A nanobody against an AraC-type domain

The target was an AraC-type arabinose-binding/dimerisation domain-containing protein from unclassified Betaproteobacteria, possibly represented by a single domain. The binder was a 125-residue nanobody.

Target sequence: MDNDLKIVRREQSARSRQHRGVLTQVIFECDALEVLRTEMDAGSAFDSLEFGDFSAVHFVIGGTPVFRTQHQSADLMPGDSIIFNDERPYTILNGAPSRSVILSILFKTFVTETRA

Starting nanobody: QVQLVESGGGLVQAGGSLRLSCAASGRTSSIAYMGWFRQAPGKEREFVAAISRYRGRTYYADSVKGRFTISRDNAKNTVYLQMNSLKPEDTAVYYCAAKRGAYFEVSTAEEYDYWGQGTQVTVSS

In silico complex, binder last:
Amino acid sequence: MDNDLKIVRREQSARSRQHRGVLTQVIFECDALEVLRTEMDAGSAFDSLEFGDFSAVHFVIGGTPVFRTQHQSADLMPGDSIIFNDERPYTILNGAPSRSVILSILFKTFVTETRA
Amino acid sequence: QVQLVESGGGLVQAGGSLRLSCAASGRTSSIAYMGWFRQAPGKEREFVAAISRYRGRTYYADSVKGRFTISRDNAKNTVYLQMNSLKPEDTAVYYCAAKRGAYFEVSTAEEYDYWGQGTQVTVSS
């Protein structure tokens, strides 16, 4: 078995969840990580606790969501990313009238933040 | 391709304690959570406790909080359920389960990919 190109269509997600205007789909998974696509209706939010006890990196693909923690808030644009490997809770909120789309990587192994 | 083997079940008097173990083997690096469910005769399988592989966060059903403690040994791919202050209503077959998905709820049996054969726990009055 050689190298294989595998195309996974949006509609072919093996696992998905729809809750309070947030659609999350697992688009790839392996032993080390999961890749999620999250589509957020206007006014919706998701909480880091929905990822359980795992670090995540989030990339904004579309829309203008807001990242919030206890200590900071940041407006995001497509192309922005959040790198946060701490267990402390955060929320991503779509306060805009249009849909937001976020790609997330959840790490199933310990990830240490590198210093800038 | 994960196998789960439970041990530690048995008969115990009310107020007593038992410790269950679940050893995972095979492709265990894919596991995000391990946990315990139980099923009494004529009832649906119910969530008891779970623990994450990453940072060890624990989750408990309300009916067992304060009495049961889940713990893990990641080097041995083993989880333990310490059951204290046992009551007759704790009588059930206890199933170890392992969940690959990091994202979805830990208390929903349908989210678990691998299951052990079960171990009987009987609490007499």
């Amino acid at each position: 078995m050689d190298n294989d190109l595998k195309i996974v269509r949006r509609e072919q997600s093996a696992r998905s969840r729809q809750h309070r205007g947030v659609l999350t789909q697992v688009i790839f998974e392996c032993d080390a990580l999961e890749v999620l696509r999250t589509e957020m209706d206007a006014g919706s939010a998701f909480d880091s606790l929905e990822f359980g006890d795992f670090s995540a990196v989030h990339f904004v693909i579309g829309g203008t969501p807001v990242f919030r923690t206890q200590h900071q808030s940041a407006d995001l644009m497509p192309g922005d990313s959040i790198i946060f490997n701490d267990e402390r809770p955060y929320t991503i909120l779509n306060g805009a009238p249009s849909r937001s789309v976020i790609l997330s990587i959840l790490f199933k192994t310990f990830v240490t933040e590198t210093r800038a | 391709q994960v196998q789960l083997v439970e041990s530690g079940g048995g008969l115990v008097q009310a107020g007593g304690s038992l410790r269950l173990s679940c050893a995972a083997s095979g492709r265990t690096s894919s596991i995000a959570y391990m946990g315990w469910f139980r099923q009494a005769p004529g009832k649906e399988r119910e969530f008891v406790a779970a623990i994450s592989r990453y940072r060890g966060r624990t989750y408990y059903a309300d009916s067992v909080k304060g009495r049961f403690t889940i713990s893990r040994d990641n080097a041995k791919n083993t989880v333990y359920l310490q059951m204290n202050s046992l009551k007759p209503e704790d009588t059930a077959v206890y199933y170890c389960a392992a969940k690959r998905g990091a994202y979805f709820e830990v208390s929903t049996a349908e989210e678990y990919d691998y299951w052990g054969q079960g171990t009987q726990v009987t609490v007499s009055s």

The site on the target spanned strands bearing R15, R17, E29 and E34, a helical stretch around E50, and loops carrying D31, G52 to S55, N85 to E87, and K108 to V111. Numbering is sequential along each chain and follows no antibody scheme.

The structures and binding effects described here, however plausible, were computed and not measured. Each variant was built from, and compared with, the best design so far, called the baseline.

1. The first change was R to K at position 55 in CDR2, where arginine hydrogen-bonded to target D53 and S55 and formed a salt bridge with E87. The variant was predicted to be a tighter binder than the baseline and replaced it. Lysine kept only the backbone hydrogen bond and packing with D53, so the contacts did not explain the gain.

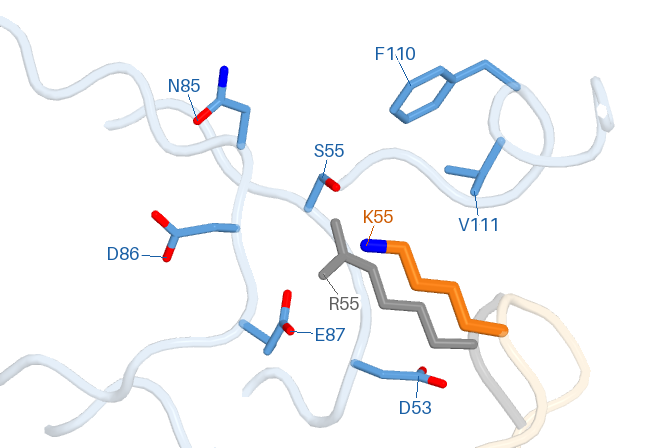
R to K at position 55 near target D53, S55 and E87, with the old side chain gray, the new one orange and target residues blue. Here and below, any dashes link polar atoms that lie close in one sampled model; only those that persist from model to model count as bonds in the text.

2. Three changes came together: A to V at position 32, K to R at position 55 and R to I at position 100. The old residues touched target F54, D53 and E29, respectively, the last through a salt bridge. Affinity was estimated to be far lower than that of the baseline, which was retained. No reliable pose emerged, and the loss could not be assigned to any one change.

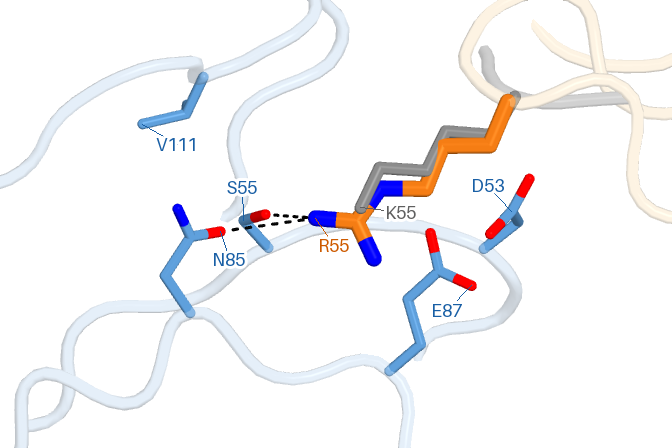
K to R at position 55, with target D53, S55, N85 and E87.

3. The change was S to L at position 52, a CDR2 serine hydrogen-bonded to target D53. With leucine, predicted affinity fell sharply, and serine stayed. The variant could not be placed with confidence, but leucine has no hydroxyl to offer a carboxylate and may also have been too bulky.

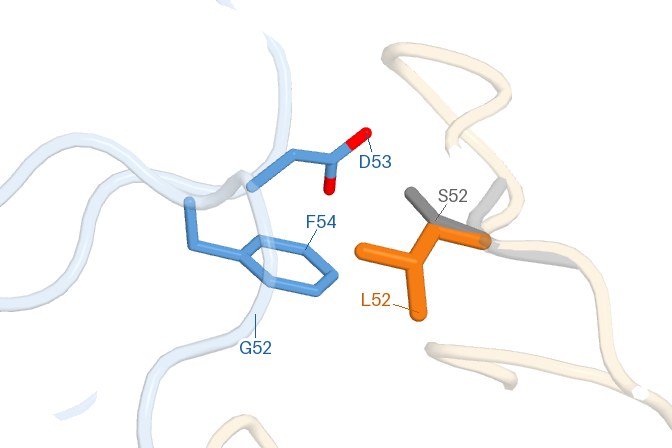
S to L at position 52, overlaid on the baseline pose beside target G52, D53 and F54.

4. In CDR1, S to N at position 29 replaced a serine that lay against target D31 and hydrogen-bonded to it. Modelled binding resembled that of the baseline, and the change was not kept. Asparagine only grazed D31, while binder F104 traded contact with target R15 and R17 for packing and a backbone hydrogen bond with E50. The gains and losses may have cancelled.

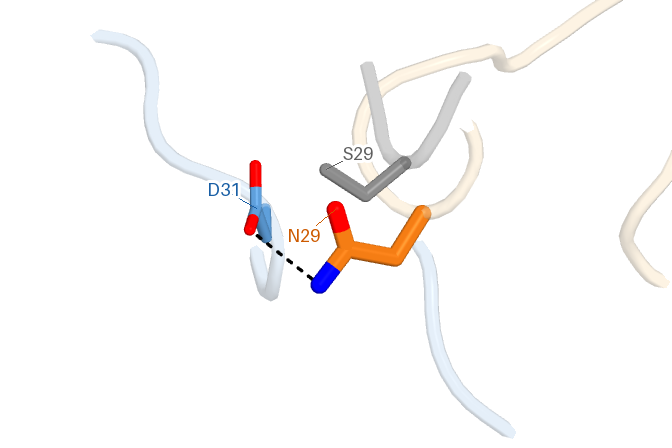
S to N at position 29, with target D31.

5. Next, S to H at position 52 again altered the serine bonded to target D53. The prediction flagged this variant as probably much looser than the baseline, and it was dropped. Its pose was uncertain. Histidine can form hydrogen bonds yet fared like leucine, which suggested that the position required small size or the particular geometry of serine.

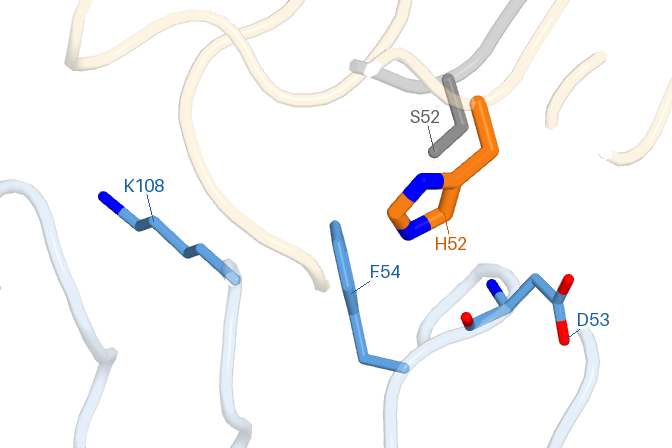
S to H at position 52, with target D53, F54 and K108.

6. The change Y to T at position 33 replaced a CDR1 ring that rested against target F54. The variant's affinity was estimated to be lower than that of the baseline, so tyrosine remained. No dependable pose was found, though a short threonine would presumably cover less of the phenyl ring.

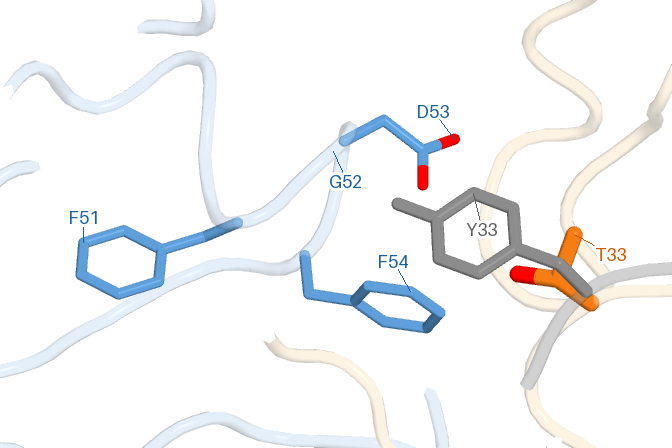
Y to T at position 33, with target F51 to F54.

7. This variant combined A to S at position 32, Y to R at position 54 and E to L at position 105. On the target, the alanine touched F54, the tyrosine spanned D53 to S55 and K108 to V111, and the glutamate paired with R17. With these changes, computed affinity fell, and none was kept. The binding geometry was unresolved, and their separate effects remained unknown.

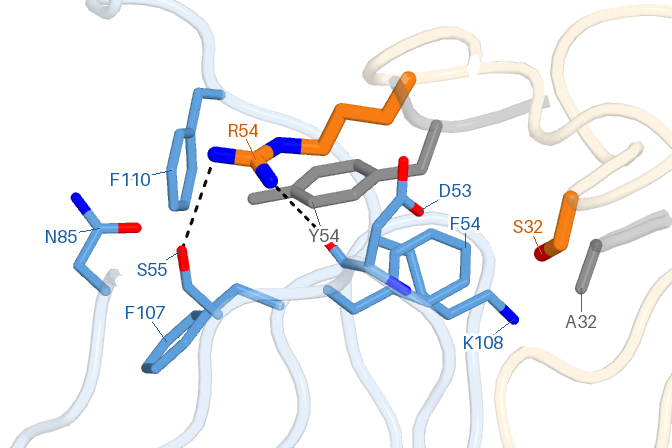
Y to R at position 54 and A to S at position 32, with target D53, F54, K108 and F110.

8. In CDR3, G to N at position 101 added a side chain where glycine had scarcely reached target R15 and E34. Predicted binding resembled that of the baseline, which stood. Asparagine hydrogen-bonded to target R15, E29 and E34, and binder D113 paired with R15, but binder Y103 lost its hydrogen bond to target E50. That loss, along with the cost of stripping water from polar groups, may have offset the new bonds.

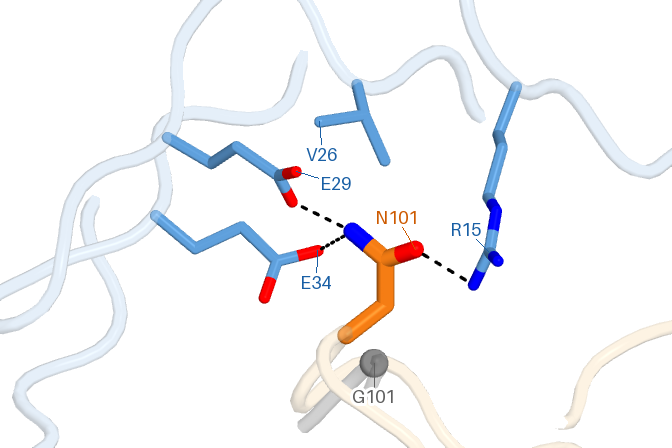
G to N at position 101, with target R15, E29 and E34.

9. The change Y to R at position 33 revisited the tyrosine lying against target F54. The variant was predicted to bind far more loosely than the baseline and was set aside. It yielded no trustworthy pose. Taken with the threonine result, this suggested that F54 was better matched by an aromatic neighbour than by a small polar or long charged one.

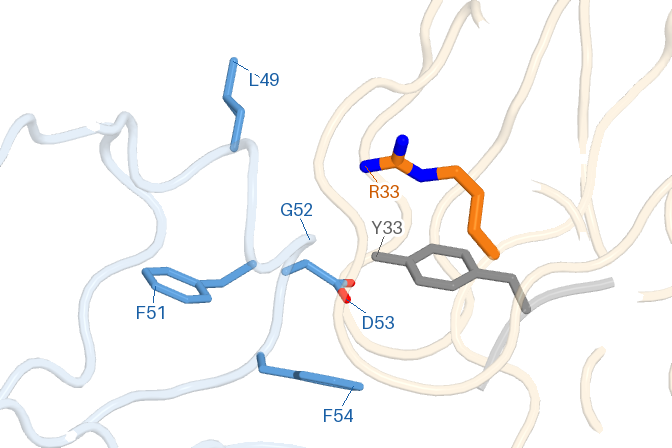
Y to R at position 33, with target L49, F51 and F54.

10. In CDR2, Y to S at position 54 replaced a tyrosine that hydrogen-bonded to target S55 and contacted D53, F54 and K108 to V111. Modelled binding surpassed that of the baseline, and the change was carried forward. Serine stayed against D53 and F54 and hydrogen-bonded to the D53 backbone, although binder R100 lost its salt bridge to target E29. A smaller residue may have let CDR2 settle more comfortably despite covering less surface.

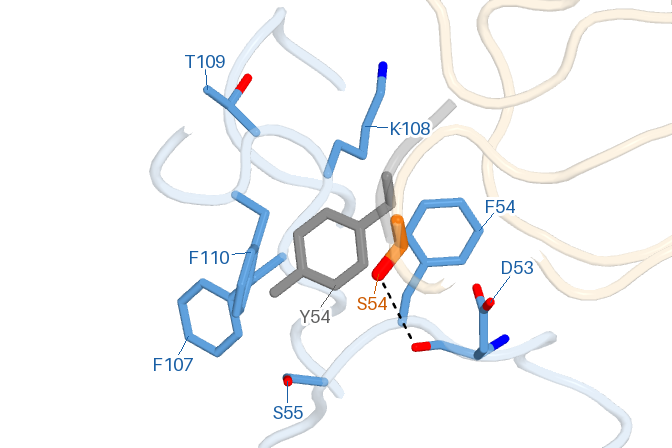
Y to S at position 54, with target D53 to S55 and F107 to F110.

11. The change S to G at position 30 removed a CDR1 side chain from a residue in only marginal contact with target D31 and K108. The variant's affinity was estimated to be higher, and it became the baseline. The glycine backbone hydrogen-bonded to K108, and binder R100 formed salt bridges with target E29 and D31, though it also approached the like charge of K108. Glycine's conformational freedom plausibly allowed this fit.

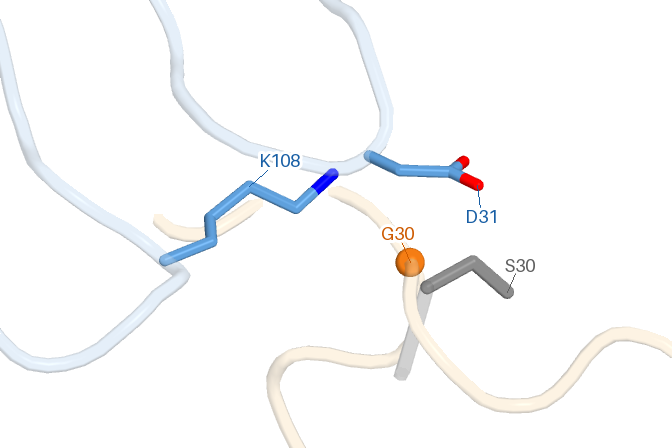
S to G at position 30, with target D31 and K108.

12. Here A to V at position 32 was made alone, at the alanine touching target F54. With valine, predicted affinity fell steeply, and alanine was retained. Valine contacted both F54 and K108, but binder G30 lost its hydrogen bond to K108, and binder S54 shifted its bond from the backbone of target D53 to the side chain. The added methyl groups probably crowded a close-fitting junction.

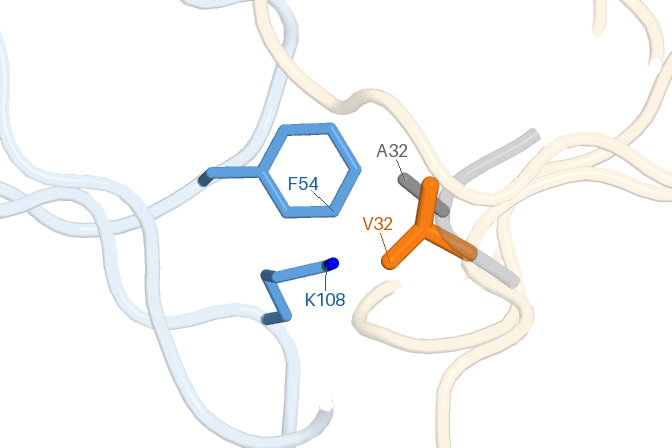
A to V at position 32, with target F54 and K108.

13. In CDR3, E to A at position 111 replaced a glutamate that formed a salt bridge with target R15. Computed binding resembled that of the baseline, and the change was not adopted. Alanine made no lasting contact with the target, implying that the ion pair had contributed little, as is common where water competes for the charges.

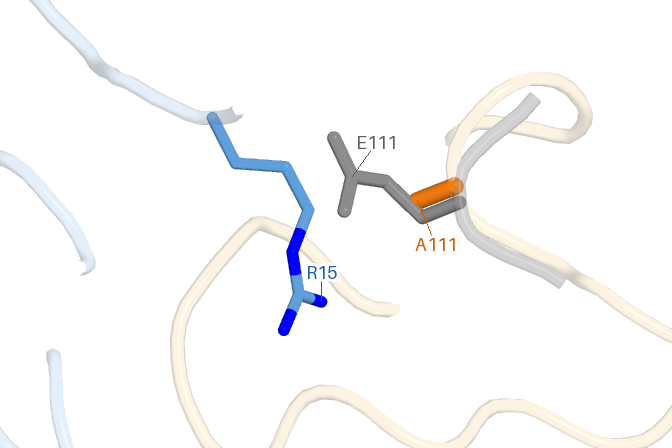
E to A at position 111, with target R15.

14. This variant joined K to R at position 55, F to Y at position 104 and S to T at position 107. The lysine had engaged target D53 and the phenylalanine E50, while the serine had no steady partner. The variant was predicted to be tighter than the baseline, and all three changes were kept. Arginine held D53, hydrogen-bonded to target S55 and N85, and lay against D86, E87 and F110. Tyrosine touched target R17 and E50, threonine remained unengaged, and binder Y103 gained a backbone hydrogen bond to target R15. The broad guanidinium group may have suited these polar, acidic loops, but the credit could not be divided, and lysine had been favored when this position alone was changed.

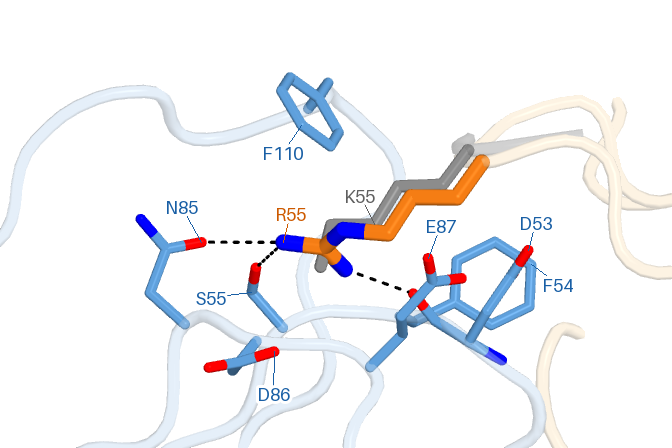
K to R at position 55, with target D53, S55, N85 to E87 and F110.

15. The change S to Y at position 54 restored the original residue in place of a serine that touched target F54 and bonded to the D53 backbone. Predicted binding trailed far behind that of the baseline, so serine stayed. Tyrosine contacted target F54, T109 and F110 but lacked that hydrogen bond. Binder R55 lost contact with F110, and binder Y103 its bond to target R15. The ring may have competed with its arginine neighbour for room, which could also explain why lysine had earlier been favored beside it.

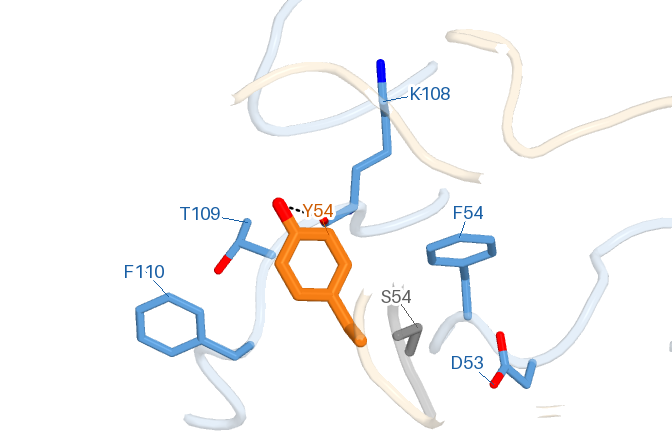
S to Y at position 54, with target D53, F54, T109 and F110.

The best design was variant 14, which carried S to G at position 30, Y to S at position 54, F to Y at position 104 and S to T at position 107, with position 55 back at its original arginine. It was predicted to bind far better than the starting nanobody, and its interface was modelled with moderate confidence.

Final nanobody: QVQLVESGGGLVQAGGSLRLSCAASGRTSGIAYMGWFRQAPGKEREFVAAISRSRGRTYYADSVKGRFTISRDNAKNTVYLQMNSLKPEDTAVYYCAAKRGAYYEVTTAEEYDYWGQGTQVTVSS

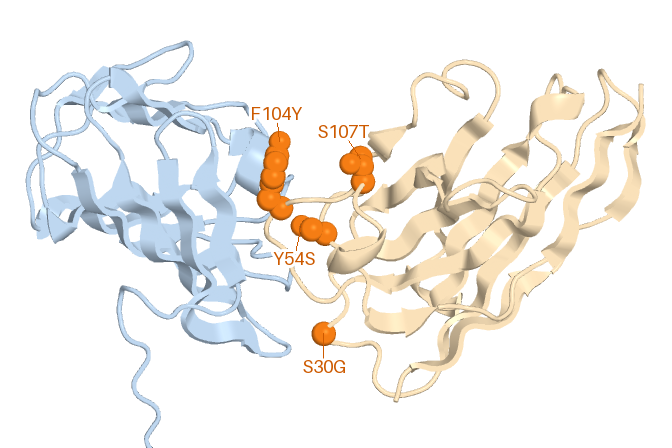
The final complex, with the target pale blue, the binder pale orange and side chains that differ from the start as orange spheres.

The predictions favored a binder that fitted closely around target D53 and F54. Small hydroxyl side chains at binder positions 52 and 54, helped by the backbone of positions 55 to 57, held D53, while a compact A32 and an aromatic Y33 met F54. Glycine suited position 30, next to target K108. Position 55 carried a long basic side chain, which in the best design was arginine with serine as its neighbour. In CDR3, R100 paired with target E29 and D31, and aromatic residues at 103 and 104 covered the region around target R17 and E50, although none of these was changed alone. The predictions disfavored added bulk at binder positions 32, 52 and 54 and loss of the ring at 33. Extra hydrogen bonds at 101 and the salt bridge at 111 made little difference, so fit appeared to matter more than an abundance of contacts.